# Mutations in a minibinder against a Capnocytophaga DUF4142 domain-containing protein

Target sequence: MKHIYFIILFLSFGALQAQSLEKLRTAYTTASDSKENAVAFVELMANAPTTDVVLSAYKGASKMILAKFGGNRIALLKEGKPLLENALKQQPQNAELHLIRLSVQEHLPKVVPYRNDITDDKDFILAHYAQQTRELQKYIAGFVKKSKVFNDGEKKKMGL

Starting sequence of the 90-residue binder: SLRRIVAILRRKARALKRYIEENPDLSIEENEELIERAEEVVDALFEIKKRHPDVSEELQVHMIAVIVIAFEVAEEAEERKEALEEEEAQ

Backbone model:
């Protein structure tokens, strides 16, 4: 009886987490496009647990993207950068985290001193794209197609 | 000119840095004011880049140097403010 309730709760929690991640990725795809989208994404991430490595990275990214559009820019960058960098320290082989950092650094104004990892993150994505799941490949491809960091030859190598 | 505006912002950022370095016993409110003044410098640099995305590489290097100073001031002021808030909570 008690083990059955625990299994049901655990399975229900896992399904909810999977749907949340898909919705999160969808929202992130356009988060940098406008202030309205950046604000909405920060609100979506406001309650994200910092104990989940990938969610912590998206929370950090949400703050840094919002800094692009104004208000307390130093505070947002100071709060956001460690969350993303600590996530990458914990999972340095996670292609999604490299994608998140690449997208943040590409979209911040060049005057912000957070652009030194673009080449490394791009090289990681190019080297590891083929080993990712179809769903993650599709997500990465959406960013790479729009990116000015990837040249036409690099996009072609990825089948884009 | 953009160079003159950036030079003014650099002077402001350096003045903030000198002020925080010379005044180790600033209040919570005074540290909050430093954070706000540093944010104003950063906002101005973002606005310049928004209006002039093709600024020269030379000028961009100067703008980066200014924003780093503003970040240093705000980070120090925030650390001091947090320490003072902990003392009051005890």
């Amino acid at each position: 009886m008690k083990h059955i309730y625990f299994i049901i709760l655990f399975l229900s929690f896992g399904a909810l987490q999977a749907q949340s991640l898909e919705k999160l990725r969808t929202a992130y795809t356009t988060a940098s496009d406008s202030k309205e989208n950046a604000v909405a994404f920060v609100e979506l991430m406001a309650n994200a647990p910092t104990t989940d490595v990938v969610l912590s990275a998206y929370k950090g990214a949400s703050k840094m993207i919002l800094a692009k559009f104004g208000g307390n820019r130093i505070a947002l960058l100071k709060e956001g950068k460690p969350l993303l960098e600590n996530a990458l320290k914990q999972q340095p082989q996670n292609a999604e985290l490299h994608l998140i950092r690449l997208s943040v650094q590409e979209h911040l104004p060049k005057v912000v001193p957070y652009r030194n990892d673009i080449t490394d993150d791009k090289d990681f994505i190019l080297a590891h794209y083929a080993q990712q799941t179809r769903e993650l490949q599709k997500y990465i491809a959406g960013f790479v197609k729009k990116s000015k960091v990837f040249n036409d030859g690099e996009k072609k190598k990825m089948g884009l | 000119s953009l160079r003159r505006i950036v030079a003014i912002l650099r002077r402001k950022a350096r003045a903030l840095k000198r002020y925080i370095e010379e005044n180790p016993d600033l209040s919570i409110e005074e540290n909050e004011e430093l954070i706000e003044r540093a944010e104003e410098v950063v906002d101005a640099l973002f606005e310049i880049k928004k209006r002039h995305p093709d600024v020269s590489e030379e000028l961009q290097v100067h703008m980066i140097a200014v924003i780093v100073i503003a970040f240093e001031v705000a980070e120090e002021a925030e650390e001091r403010k947090e320490a003072l808030e902990e003392e009051e909570a005890q």

The site on the target comprised two neighbouring patches. One ran from loop residues N72 and R73 to helical I74, L77 and K78, and the other was the loop from P109 to P113. The binder faced both with its second and third helices. All structures and binding effects here were computed, and experiments might show otherwise.

Each trial introduced mutations into the working design, the best binder up to that point, and was compared with it.

## Trial 1: E39Q and D43N

Together, E39Q and D43N seemed to diminish predicted affinity greatly. On binder helix 2, E39 had hydrogen-bonded to the backbone of target R73, I74 and A75, while D43 formed a salt bridge with R73. The variant had no reliable pose. Neutralizing both acids probably weakened attraction to this basic patch, although their effects were not separated.

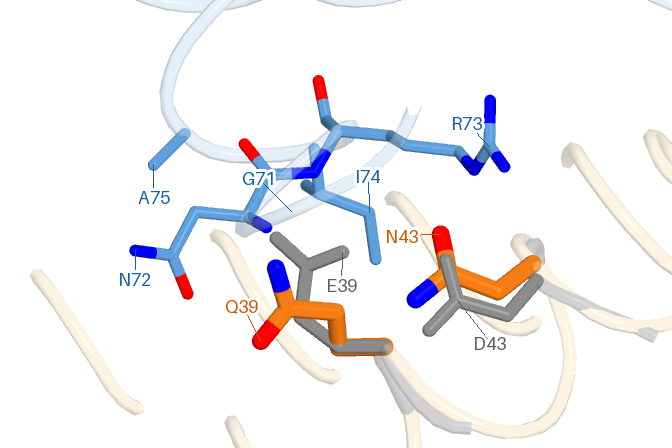
E39Q and D43N overlaid on the earlier pose near target N72 to A75, with old side chains gray, new ones orange and target residues blue. Each close-up shows one of several predicted models, with close polar atoms joined by dashes; the text goes by what most predictions agree on, which may be fewer bonds.

## Trial 2: E39L, A70R and E78Y

The E39L, A70R and E78Y variant was predicted to be a far worse binder than the working design. On helix 3, A70 had only grazed target I74, and E78 had made no lasting contact. No dependable pose emerged. Leucine cannot reproduce the side-chain hydrogen bonding of E39, and arginine adds positive charge near a basic surface, so either may have contributed.

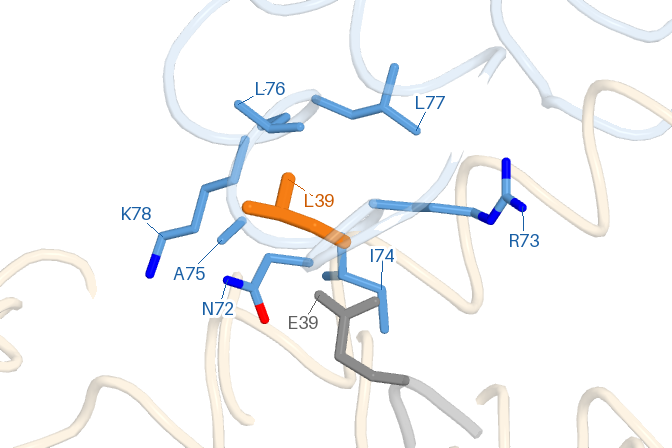
E39L overlaid on the earlier pose beside target N72 to K78.

## Trial 3: F46Y, Q60F and I67S

The combined F46Y, Q60F and I67S change seemed to hurt modelled binding badly. F46 on helix 2 had bridged the patches by packing against target R73, P109 and V112. On helix 3, Q60 had touched target K110, and I67 had touched P113. The variant could not be placed with confidence. Added polarity at 46 and 67 may have spoiled hydrophobic packing, but no mutation was isolated.

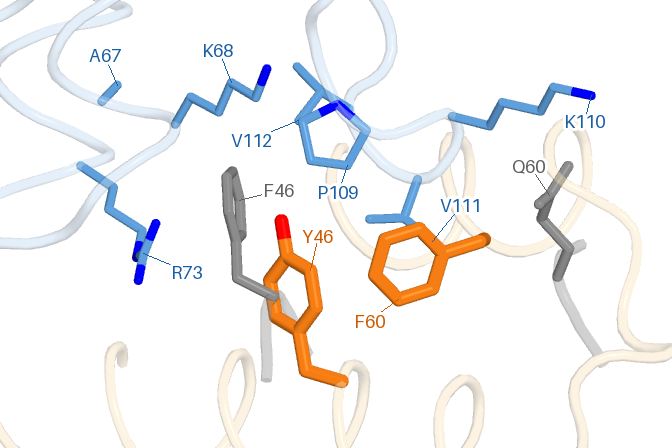
F46Y and Q60F overlaid on the earlier pose near target R73 and P109 to V112.

## Trial 4: F46D and E78W

F46D with E78W rendered the binder less potent in the prediction, and its pose was uncertain. Binder E78 had no steady contact to lose, whereas aspartate at 46 removed the ring that lay against target P109 and V112. That loss was the likelier cause, though an effect of the tryptophan could not be excluded.

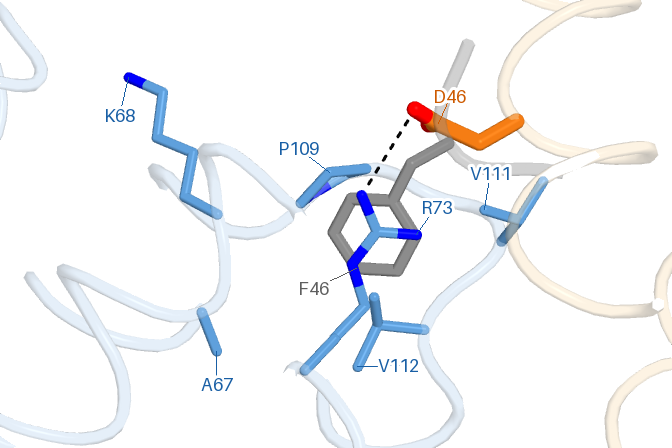
F46D with target K68, R73, P109, V111 and V112.

## Trial 5: D43M

Variant D43M was predicted to be strongly affinity-lowering. Methionine cannot form the salt bridge that D43 had made with target R73, and no reliable pose remained. Because the mutation stood alone, it suggested that this charge pair anchored helix 2.

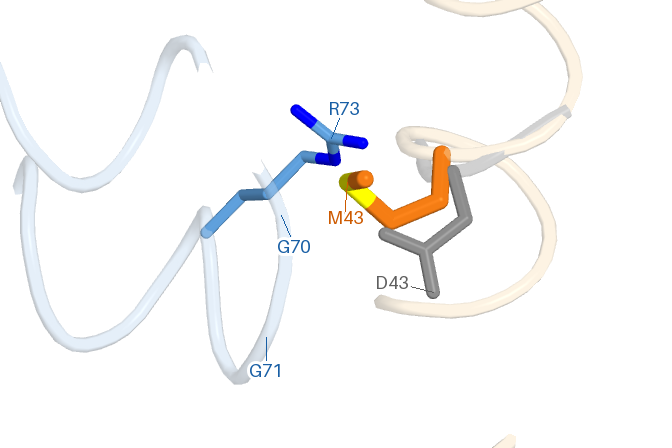
D43M overlaid on the earlier pose beside target G70, G71 and R73.

## Trial 6: E75V

Introduced into the binder, E75V gave a severely compromised predicted affinity. E75 on helix 3 had rested against target K78, whereas the valine variant lacked a credible pose. Although no salt bridge had been seen, a long acidic side chain plausibly suited the lysine better than a short, branched one that also favors helices less.

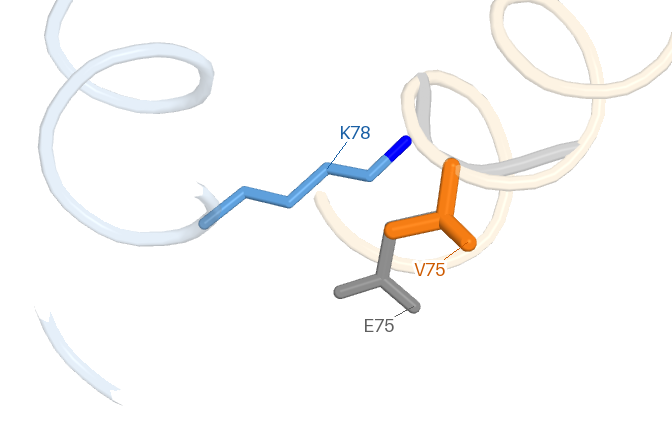
E75V overlaid on the earlier pose next to target K78.

## Trial 7: I8E and E39N

I8E and E39N together seemed to enhance predicted affinity, and both entered the working design. Position 8, on helix 1, had no steady target contact before or after. Compared with E39, N39 gained a hydrogen bond to target N72, kept those to the backbone of R73 and I74, and gave up the A75 bond and packing against R73. The shorter amide may have fitted this loop better, although an indirect contribution from I8E remained possible.

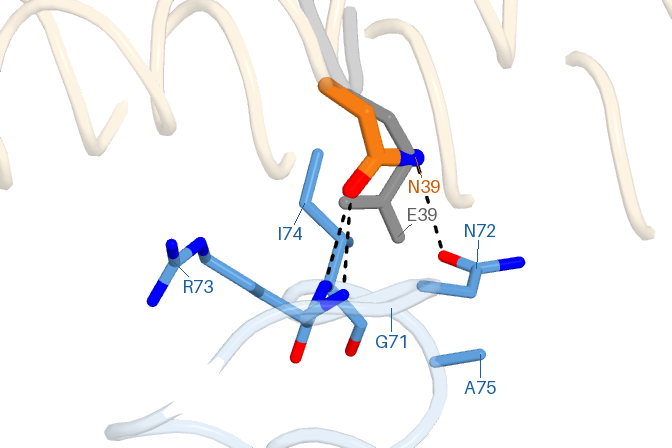
E39N with target G71 to A75.

## Trial 8: N39W, Q60D and F71Q

The N39W, Q60D and F71Q variant was modelled as a much worse binder than the working design, with no trustworthy pose. Tryptophan replaced the small amide bonded to target N72, and aspartate replaced the glutamine beside target K110. On helix 3, glutamine displaced the F71 ring that had packed against target I74, L77 and P113. Crowding at 39 and lost hydrophobic contact at 71 were both plausible causes.

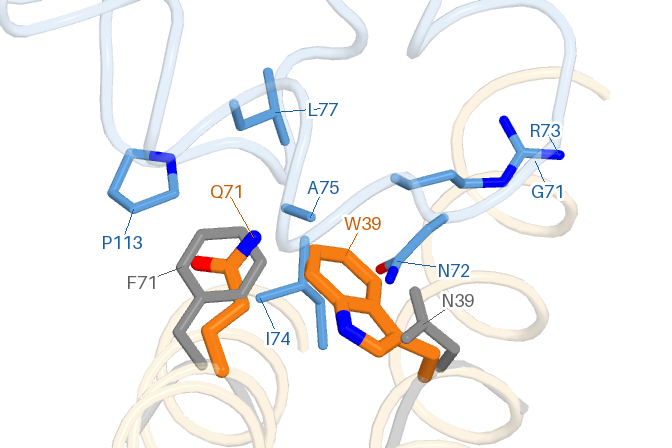
F71Q and N39W overlaid on the earlier pose near target N72, I74, L77 and P113.

## Trial 9: E75V

The E75V change, now made alongside E8 and N39, again seemed to hurt predicted binding severely. Glutamate had still been touching target K78, and valine again left the pose unresolved. The preference for glutamate thus held in both backgrounds.

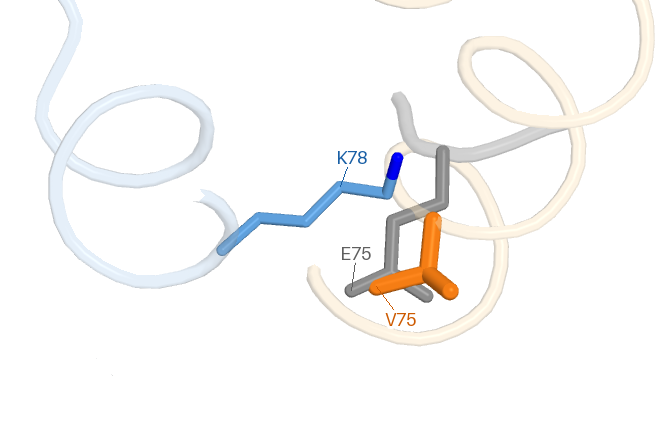
E75V beside target K78.

## Trial 10: A38M and F46M

A38M with F46M rendered the binder far less potent by prediction. A38 on helix 2 had just brushed target I74, while F46 by now contacted V111 as well as R73, P109 and V112. No convincing pose was found. Flexible methionine may have been a poor substitute for the flat ring at 46, or too large at 38.

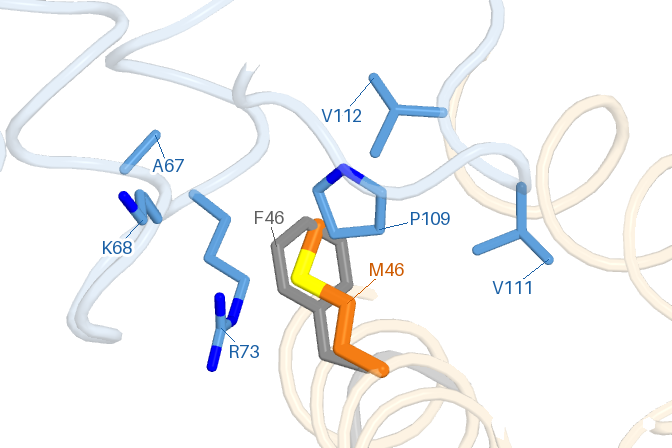
F46M with target R73, P109, V111 and V112.

## Trial 11: M63A and F71K

The M63A and F71K variant was computed to be strongly affinity-lowering, and its placement was unreliable. Alanine shortened the helix 3 side chain that had reached target V111. Lysine put a charge where F71 had met the nonpolar target residues I74, L77 and P113, close to basic K78. Both mutations probably cost hydrophobic contact, in unknown shares.

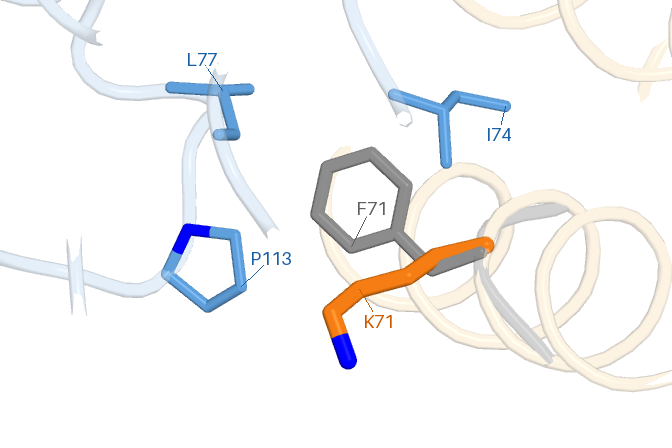
F71K overlaid on the earlier pose near target I74, L77 and P113.

## Trial 12: F46K

Introduced alone, F46K gave a greatly reduced predicted affinity and no dependable pose. Lysine replaced the ring packed against target P109, V111 and V112 and would have brought a positive charge close to R73. Together with the earlier tyrosine, aspartate and methionine variants, this suggested that the position needed a large, flat, nonpolar side chain.

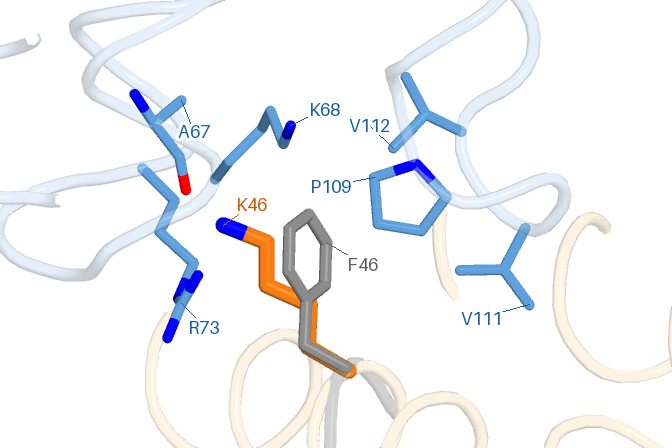
F46K overlaid on the earlier pose near target K68, R73, P109 and V112.

## Trial 13: I64Y

I64Y seemed to diminish modelled affinity sharply. I64 on helix 3 had packed against target V111, but the tyrosine variant could not be positioned reliably. The larger, more polar ring may not have fitted the space beside the loop.

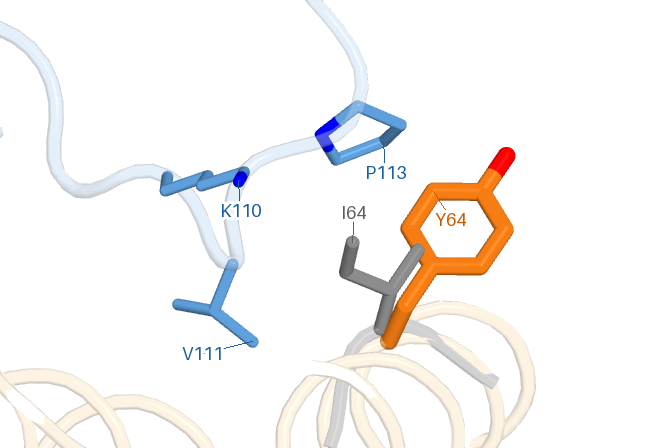
I64Y with target K110, V111 and P113.

## Trial 14: K49E

The K49E variant was predicted to be a far better binder than the working design, and replaced it. K49 on helix 2 had merely touched target V111. E49 instead packed against P109 and K110 and hydrogen-bonded to the backbone of K110 and V111, while binder L45 gained contact with V111. A carboxylate can accept bonds from backbone amides, which lysine cannot, and the charge reversal probably also eased repulsion from K110.

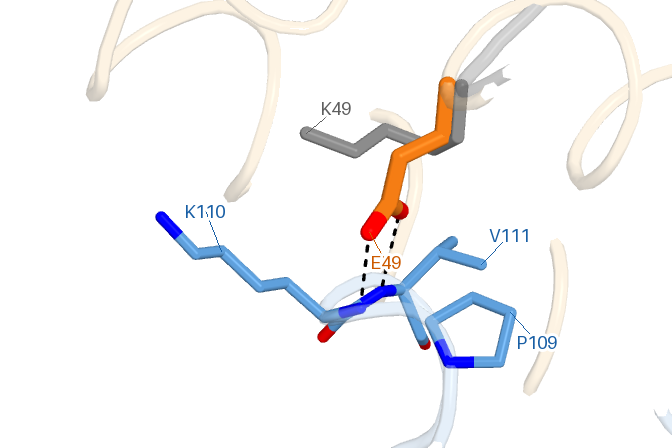
K49E with target P109, K110 and V111.

## Trial 15: F71Y

The F71Y change seemed to hurt predicted binding, and was not kept. Like F71, Y71 packed against target I74 and L77, but it no longer reached P113. The hydroxyl formed no hydrogen bond with the target, so hydrophobic contact was apparently lost without compensation.

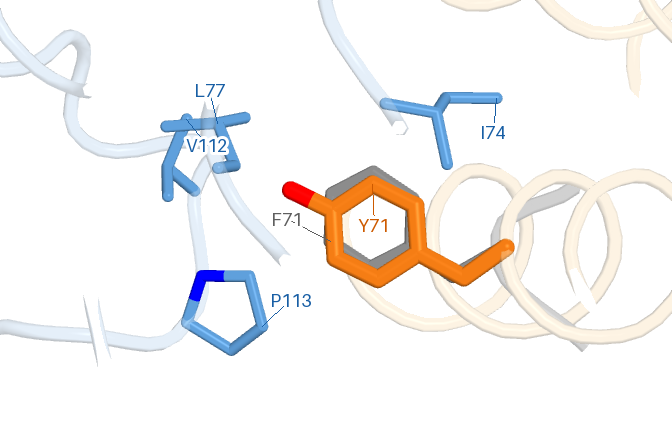
F71Y with target I74, L77, V112 and P113.

## Trial 16: I67F, F71Y and A74G

I67F, F71Y and A74G together rendered the binder more potent in the prediction, and all three were kept. Whereas I67 had been touching only target V111, F67 packed against L77, V111, V112 and P113. Y71 gave up target L77 and P113, retained I74, and now lay against K78 and hydrogen-bonded to its backbone. Binder G74 only grazed target I74, on which the alanine had packed. Elsewhere, binder E78 gained a hydrogen bond to target N72 and binder E79 met K78, while M63 lost contact with V111.

Since F71Y alone had lowered predicted affinity, the gain required one or both of the other mutations. F67 may have taken over the hydrophobic surface, freeing Y71 for a polar contact.

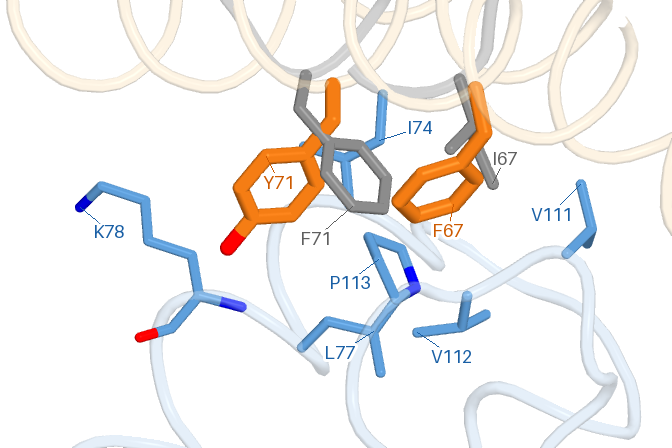
I67F and F71Y with target I74, L77, K78 and V111 to P113.

## The resulting design

Sequence of the best design: SLRRIVAELRRKARALKRYIEENPDLSIEENEELIERANEVVDALFEIEKRHPDVSEELQVHMIAVFVIAYEVGEEAEERKEALEEEEAQ

This design carried I8E, E39N, K49E, I67F, F71Y and A74G. It was predicted to bind far better than the starting design, and its interface was modelled with confidence.

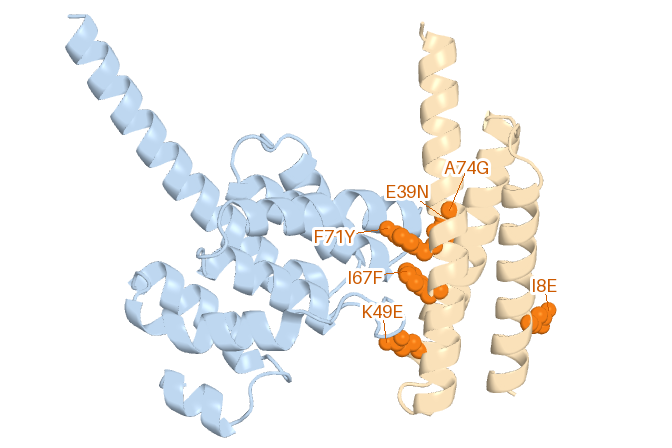
The final complex, with the target pale blue, the binder pale orange and side chains that differ from the start as orange spheres.

## What the target favored in a binder

The predictions favored a hydrophobic core flanked by acidic and hydrogen-bonding residues. The core rested on binder F46, spanning target R73 and the P109 to V112 loop, and F67, covering L77 and V111 to P113. Aliphatic V42, L45 and I64 completed it. Tyrosine at 71 was favored only in the company of F67 and G74; before those, phenylalanine did better.

Around the core, the models favored a short amide at binder position 39 for the target's N72 to I74 segment. They also favored acids at 43 for target R73, at 49 for the K110 and V111 backbone, and at 75 beside K78.

Single mutations argued against lysine at 46 or 49, methionine at 43, tyrosine at 64 and valine at 75. Combined mutations suggested, less firmly, avoiding bulky nonpolar residues at 39 and nonaromatic polar ones at 67 or 71.